# Side-chain replacements in a minibinder against a mycobacterial tail terminator

Target, the tail terminator from Mycobacteriaceae: MTVELYDLEAPDLEDFTACWLQPLVRASTDHNVNDGFPFVLVQRITGSEYPDCGMADEIVQLDIMDNDPQSASRLHRKVHRRMLYLARYAVDVEMSDGSIANADYVRPTLLPQRMDYTNDLIIRYVARYQMGLSYVAAT

Starting binder, 70 residues: SELLEKVFEKFDEKNEIILKYMAVMNNGDMSDPENAKKAKELYAEFKKAKAKHYAAVKAWKEEEREKARQ

The predicted pose of the binder on its target:
């Protein structure tokens, strides 16, 4: 028995972005941050799909977190530059399942800025990027 | 280099098209068939421009690999 599902979908934005950031910094889509710092949390916070064009236009938020202010300051600039590289060059990214994807476009919509966090000992920078992803075959 | 300049040129071309597409999607009434047609046409143009940008990046990266071997 199979439940009918549309046969195309956008690549997983959170996994895509986390995989792109891994060589620079530990990045995860999970809210569990107990494994230490520095750390980037990757979350899709909103988006739209246009099935007639076969694409999704989504916003990814990065929470760039560290327990040292100078380390956090250096890190958020490097994370931003890693995302700018992705924006400027059509980079193929290996997803966690081994498939290859790339983004149609990547645009910064919120430059990294320091934001309060409930734990005062944690330094948090928030950044947001608009990303377009074309549908691929769903499996 | 000349290939890197081509990368920037193709990026700019792609970017102009996607901005026009976004303007139609954000400002147009998609229940109007004319706006839906325009959006579809712009996205088709975008895909062509993305392919050219991707090819330019590949050519530039091949040049960089050749330099590294010398």
């Amino acid at each position: 028995m199979t439940v009918e599902l549309y046969d195309l979908e956008a690549p997983d934005l959170e996994d895509f972005t986390a995989c792109w950031l891994q060589p620079l910094v530990r990045a995860s889509t999970d809210h569990n941050v107990n494994d230490g710092f520095p750390f980037v949390l990757v979350q899709r916070i909103t988006g739209s799909e246009y099935p007639d064009c076969g694409m999704a236009d989504e916003i990814v938020q990065l929470d760039i977190m560290d327990n040292d202010p100078q380390s956090a300051s250096r890190l958020h600039r490097k994370v931003h530059r890693r995302m700018l590289y992705l924006a400027r060059y059509a980079v193929d990214v290996e997803m966690s399942d081994g498939s290859i994807a790339n983004a149609d476009y990547v645009r910064p919509t919120l430059l990294p800025q320091r934001m309060d966090y409930t734990n005062d000992l944690i330094i948090r920078y928030v950044a947001r990027y608009q990303m377009g992803l074309s549908y691929v075959a769903a499996t | 280099s000349e290939l890197l300049e081509k990368v920037f040129e193709k990026f700019d071309e792609k970017n102009e098209i996607i901005l026009k597409y976004m303007a139609v999607m954000n400002n147009g009434d998609m229940s109007d068939p004319e706006n839906a047609k325009k959006a579809k046409e712009l996205y088709a143009e975008f895909k062509k421009a993305k392919a050219k940008h991707y090819a330019a990046v590949k050519a530039w990266k091949e040049e960089e690999r050749e330099k590294a071997r010398q």

The site on the target spans strand residues, including Tyr50, Met55, Asp104, Tyr105, Arg107 and Ser134, helical residues such as Cys53 and Arg88, and loop residues from Tyr89 to Asp92 and at Asn102. The binder meets it with two helices. All structures here are models, and every effect on binding comes from a computed interface score, not from experiment. Each mutant is compared with the parent, the best design up to that point, and replacements are always in the binder.

1. Changing phenylalanine 8 to histidine in the first helix gives a mutant that scores above the parent. Phe8 only grazes the target's Arg88 and Tyr89, whereas His8 rests against both, and binder Asp12 gains a salt bridge to Arg88. A smaller, more polar ring may fit better beside the arginine. This mutant becomes the parent.

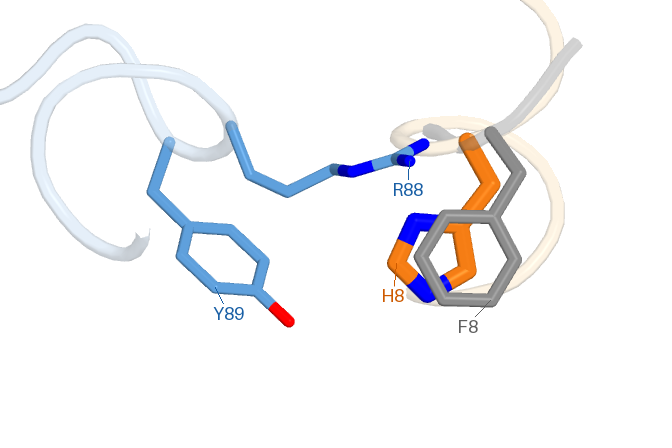
Phenylalanine 8 to histidine near Arg88 and Tyr89, with the old side chain gray, the new one orange and target residues blue. Here and below, any dashes link polar atoms that lie close in one sampled model; only those that persist from model to model count as bonds in the text.

2. Replacing tyrosine 43 with histidine in the second helix leaves the score about level. The tyrosine lies against target Cys53 and Met55 and hydrogen-bonds to Asp104 and Ser134. Histidine retains only Cys53, adding a bond to its backbone, while binder Met22 reaches target Asp57. These gains may offset the losses. The parent is kept.

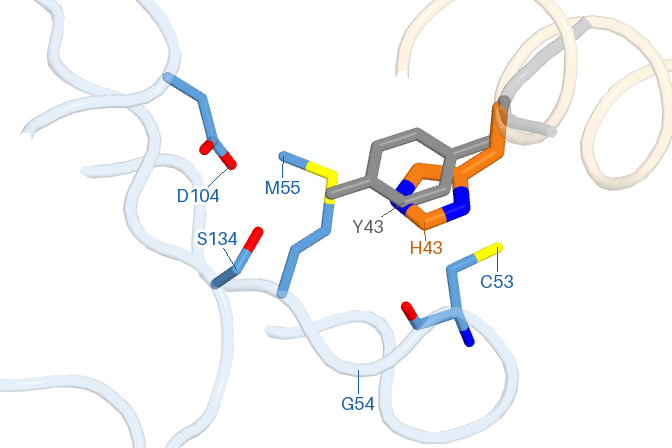
Tyrosine 43 to histidine, with target Cys53, Met55, Asp104 and Ser134.

3. With lysine 50 changed to asparagine, also in the second helix, the mutant ties with the parent in silico and is not adopted. Lys50 forms a hydrogen bond with target Asn102 and a salt bridge with Asp104. Asn50 simply hydrogen-bonds to Asp104, which suggests that a neutral donor can stand in for the charge.

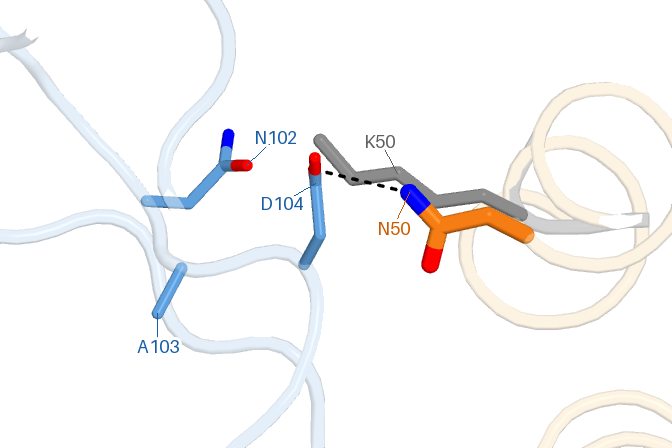
Lysine 50 to asparagine, with target Asn102, Ala103 and Asp104.

4. The replacement of phenylalanine 11 with tyrosine in the first helix makes little difference to the score. The ring stays against target Arg88, adds Ala87 and Tyr105, and hydrogen-bonds to the Val106 backbone. The binder shifts, however: its Leu4, His8 and Ile18 gain contacts, while Val7 leaves target Tyr89 and Tyr43 leaves Met55 and Asp104. The changes appear to cancel, and Phe11 stays.

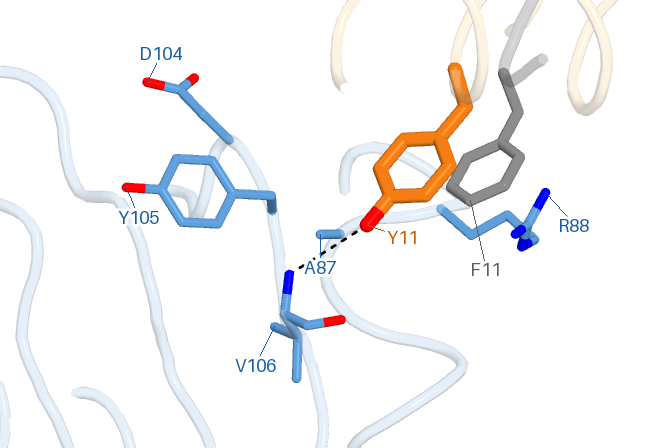
Phenylalanine 11 to tyrosine, with target Ala87, Arg88, Tyr105 and Val106.

5. A mutant combining tyrosine 43 to phenylalanine, phenylalanine 46 to tyrosine and lysine 47 to arginine, all in the second helix, underperforms in silico. Phe43 keeps target Cys53 and Met55 but has no hydroxyl for Asp104 and Ser134. Tyr46 adds a bond to the Asp104 backbone, and Arg47 bonds to Ser134 as the lysine does. The missing hydroxyl could matter, but histidine gives up the same bonds without penalty, and no single replacement can be blamed. None is retained.

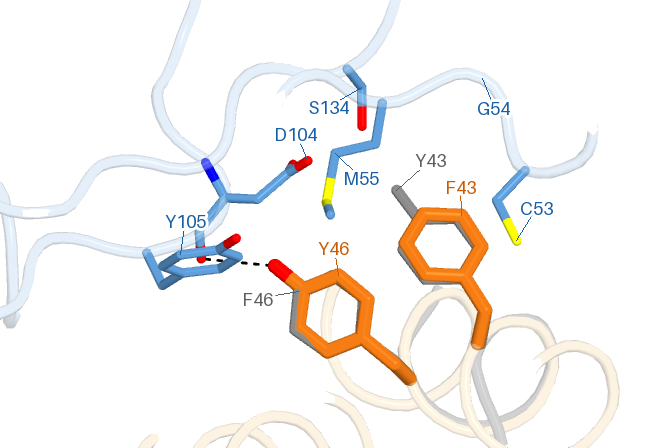
Tyrosine 43 to phenylalanine and phenylalanine 46 to tyrosine, with target Cys53, Met55, Asp104 and Ser134.

6. Changing asparagine 15 to glutamate in the first helix yields a mutant far superior by the score. Asn15 has no lasting contact, and Glu15 merely brushes target Tyr105 and Arg107. Binder Lys47 gains a salt bridge to Asp104, while the links from binder Asp12 to Arg88 and from Tyr43 to Ser134 disappear. Attraction between the glutamate and Arg107 is plausible, although the contacts do not explain so large a gain. Glu15 is carried forward.

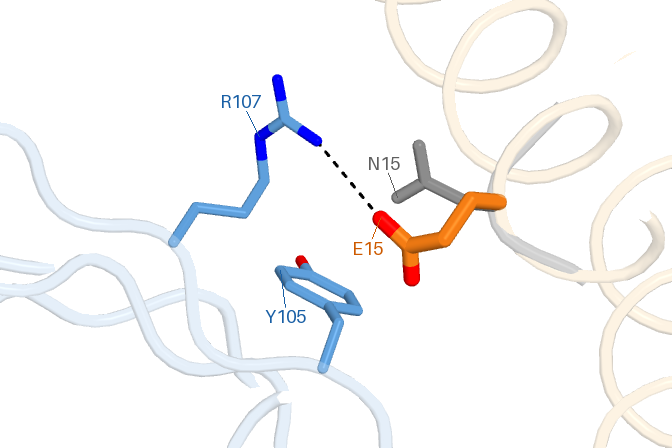
Asparagine 15 to glutamate, with target Tyr105 and Arg107.

7. Replacing valine 57 with tryptophan in the second helix produces a score much like the parent's. The indole extends the valine's contact with target Tyr89 to Ala90 and Val91. Small gains at binder Tyr43 and Tyr54 come with losses at Lys14, Tyr21 and Lys61, so the bulk seems to redistribute contact without improving it. Val57 remains.

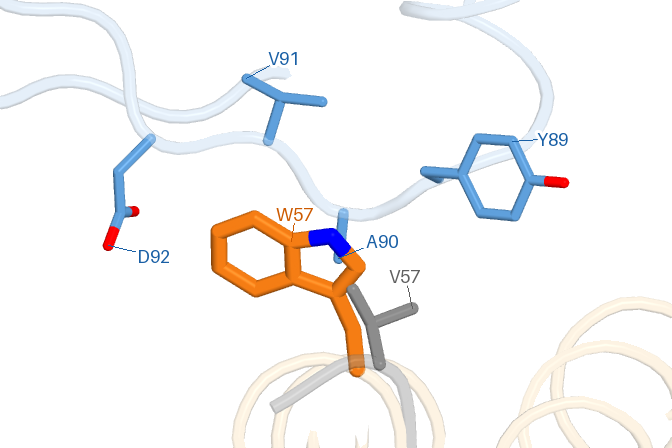
Valine 57 to tryptophan, with target Tyr89, Ala90, Val91 and Asp92.

8. When the same position goes from valine 57 to isoleucine, the mutant scores far below the parent and is discarded. Both side chains lean on target Tyr89, and the contacts offer no explanation. Size alone is an unlikely cause, since tryptophan is tolerated.

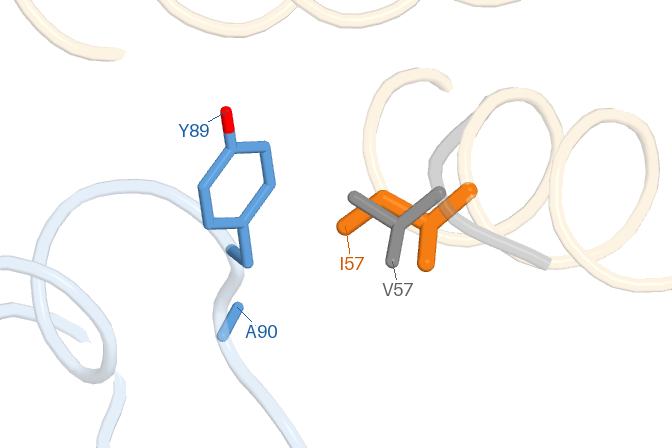
Valine 57 to isoleucine, with target Tyr89 and Ala90.

9. The change of lysine 14 to valine in the first helix is greatly inferior by the score. Lys14 hydrogen-bonds to the backbone of target Asp104, which the short, nonpolar valine cannot do. Binder Lys50 also loses its salt bridge to Asp104, despite gains at Lys40, Tyr43 and Tyr54. Each lost interaction is absent from an earlier neutral mutant, so the cost may lie in losing both, or in valine's weaker preference for helices. The parent stands.

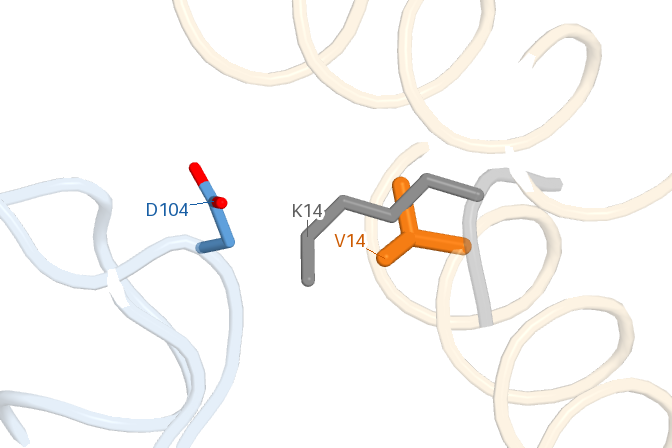
Lysine 14 to valine, with target Asp104.

10. With phenylalanine 11 changed to valine, the mutant underperforms by a wide margin. Valine still touches target Arg88, but binder His8 no longer lies against it, and new contacts from Leu4, Asp12 and Tyr54 do not compensate. The arginine probably favors a broad aromatic face, which phenylalanine and tyrosine both supply. Phe11 is kept.

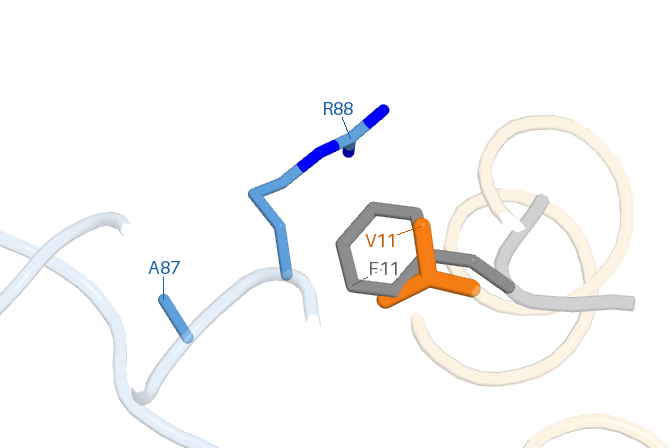
Phenylalanine 11 to valine, with target Ala87 and Arg88.

11. Together, tyrosine 21 to arginine in the first helix, with tyrosine 43 to aspartate and tyrosine 54 to lysine in the second, score below the parent. Arg21 leaves target Cys53 and only skims Met55, Asp104 and Tyr105. Asp43 holds Cys53 but loses Met55 and Asp104, while Lys54 trades ring contact and a hydrogen bond with Asp92 for a salt bridge. Binder Lys47 also releases Asp104 and Ser134. Charges seem a poor exchange for these rings as a group, and the set is dropped.

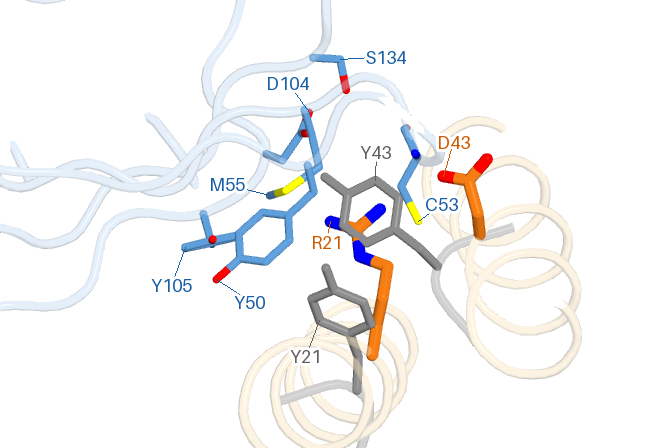
Tyrosine 43 to aspartate and tyrosine 21 to arginine, with target Cys53, Met55, Asp104 and Tyr105.

12. The mutant carrying methionine 22 to phenylalanine and methionine 25 to leucine in the first helix, plus tyrosine 54 to tryptophan in the second, outperforms the parent in silico. Phe22 keeps target Tyr105 and Arg107 and adds Gln130, and Leu25 takes over the contact with Tyr50. Trp54 gives up the hydrogen bond to Asp92 but spreads across Ala90, Val91, Asp92 and Asn102. Binder Tyr21, Lys47 and Val57 gain contacts as His8 and Lys14 lose some. Broader aromatic coverage is a likely reason, though the credit cannot be divided. All three enter the new parent.

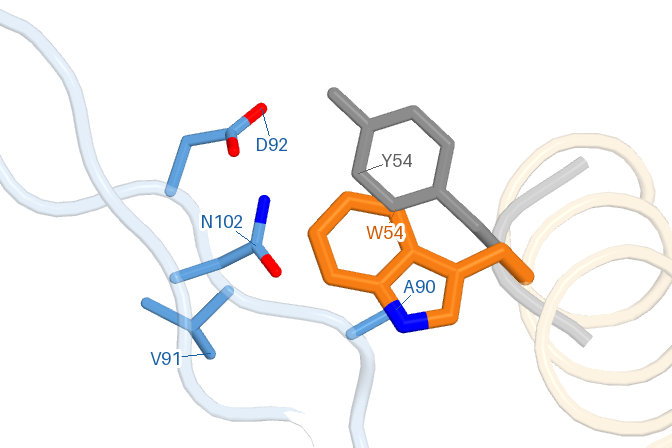
Tyrosine 54 to tryptophan, with target Ala90, Val91, Asp92 and Asn102.

13. Combining isoleucine 18 to tyrosine, tyrosine 43 to lysine and tryptophan 54 to tyrosine puts the score far below the parent's. In the parent, Ile18 of the first helix meets target Tyr105, Tyr43 meets Cys53, Met55 and Asp104, and Trp54 covers the loop around Val91. The mutant cannot be placed reliably on the target, so its contacts cannot be interpreted. It is set aside.

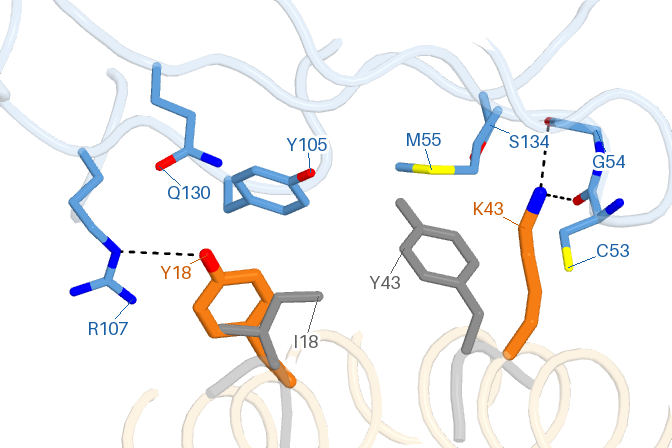
Tyrosine 43 to lysine and isoleucine 18 to tyrosine, with target Cys53, Met55, Tyr105 and Arg107.

14. A mutant with glutamate 16 to alanine, methionine 30 to leucine and tyrosine 43 to lysine proves much inferior by the score. Neither position 16, in the first helix, nor position 30, in a loop, makes sustained target contact before or after. Lys43 only bonds to the backbone of target Cys53, and binder Phe46 and Lys47 lose contacts while His8 and Lys14 regain some. Suspicion falls on position 43, although this mutant does not isolate it. The parent is unchanged.

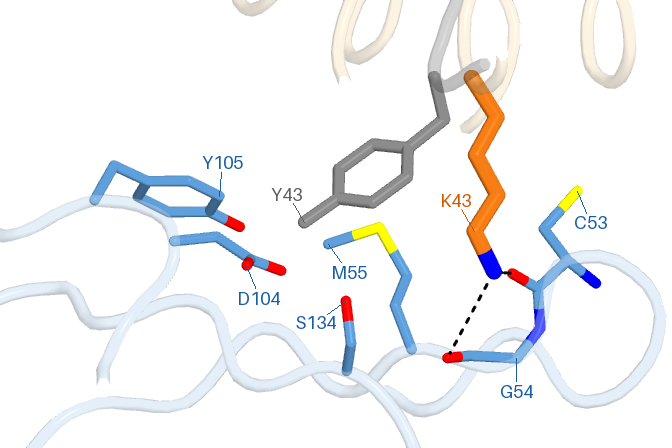
Tyrosine 43 to lysine, with target Cys53, Met55, Asp104 and Ser134.

15. Replacing phenylalanine 11 with aspartate causes heavy underperformance in silico. Asp11 forms a salt bridge with target Arg88 in place of the ring contact, while binder Tyr21 loses Met55 and Val57 loses Ala90. As with valine, the missing aromatic surface seems to be the problem, and a complementary charge does not make up for it. Phe11 is retained.

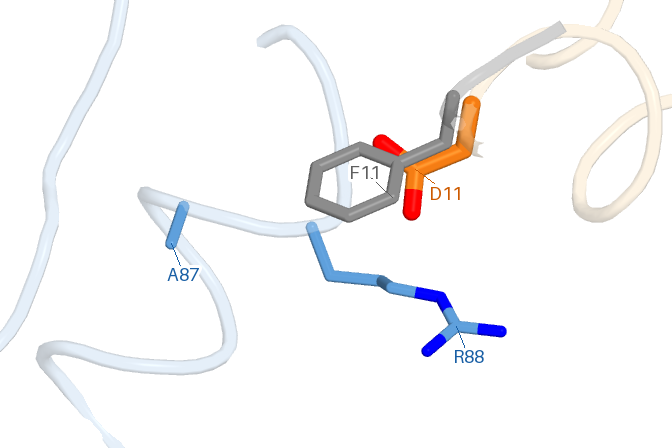
Phenylalanine 11 to aspartate, with target Ala87 and Arg88.

16. On its own, tyrosine 43 to lysine scores far below the parent and is rejected. Lysine touches target Cys53 and bonds to its backbone but abandons Met55 and Asp104. Binder Phe22, Phe46 and Lys47 lose Arg107, Tyr105 and Asp104 respectively, while Leu4 and His8 gain contacts. Histidine makes similar direct contacts in an earlier parent without penalty, so the flexible, charged chain may fail to support its neighbors as a ring does. This replacement could by itself account for the poor scores of mutants 13 and 14.

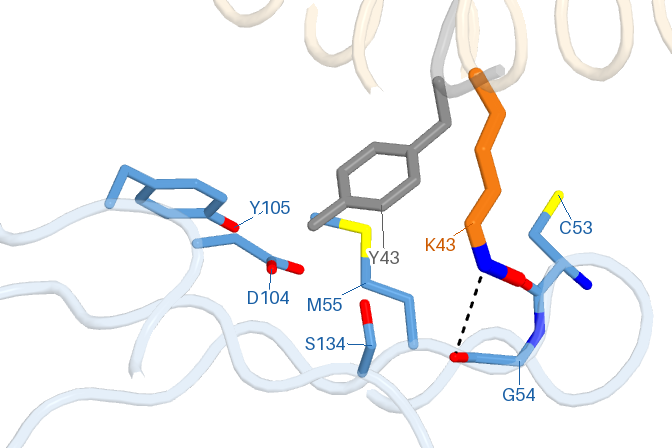
Tyrosine 43 to lysine as a single replacement, with target Cys53, Met55, Asp104 and Ser134.

The best design is mutant 12, which carries His8, Glu15, Phe22, Leu25 and Trp54. It scores far above the starting binder, and its interface is predicted with confidence.

Final binder: SELLEKVHEKFDEKEEIILKYFAVLNNGDMSDPENAKKAKELYAEFKKAKAKHWAAVKAWKEEEREKARQ

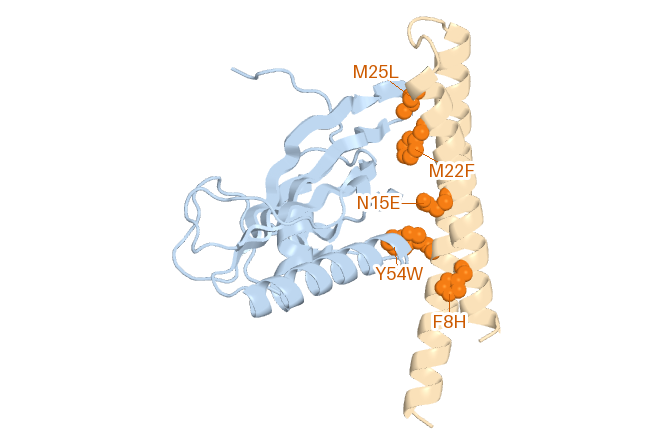
The final complex, with the target pale blue, the binder pale orange and side chains that differ from the start as orange spheres.

The predictions favor a binder that lays rings across this site. Target Arg88 is best met by phenylalanine or tyrosine at binder position 11, with histidine nearby at 8. The patch around target Cys53 and Met55 suits a polar ring at position 43, either tyrosine or histidine. Phe22, Leu25 and Trp54 are favored as a set, covering target Tyr105, Arg107, Tyr50 and the loop from Ala90 to Asp92. Around target Asp104, the models favor keeping binder Lys14 and a hydrogen-bond donor at 50, which need not be charged. Glutamate at position 15, near target Arg107, gives a large predicted gain, and valine suffices at 57 against target Tyr89.

The predictions disfavor valine or aspartate at 11, valine at 14, lysine at 43 and isoleucine at 57. In these models, neither a new salt bridge nor a longer list of contacts guarantees improvement, and every mutant that trades an interface ring for a charged side chain scores below its parent.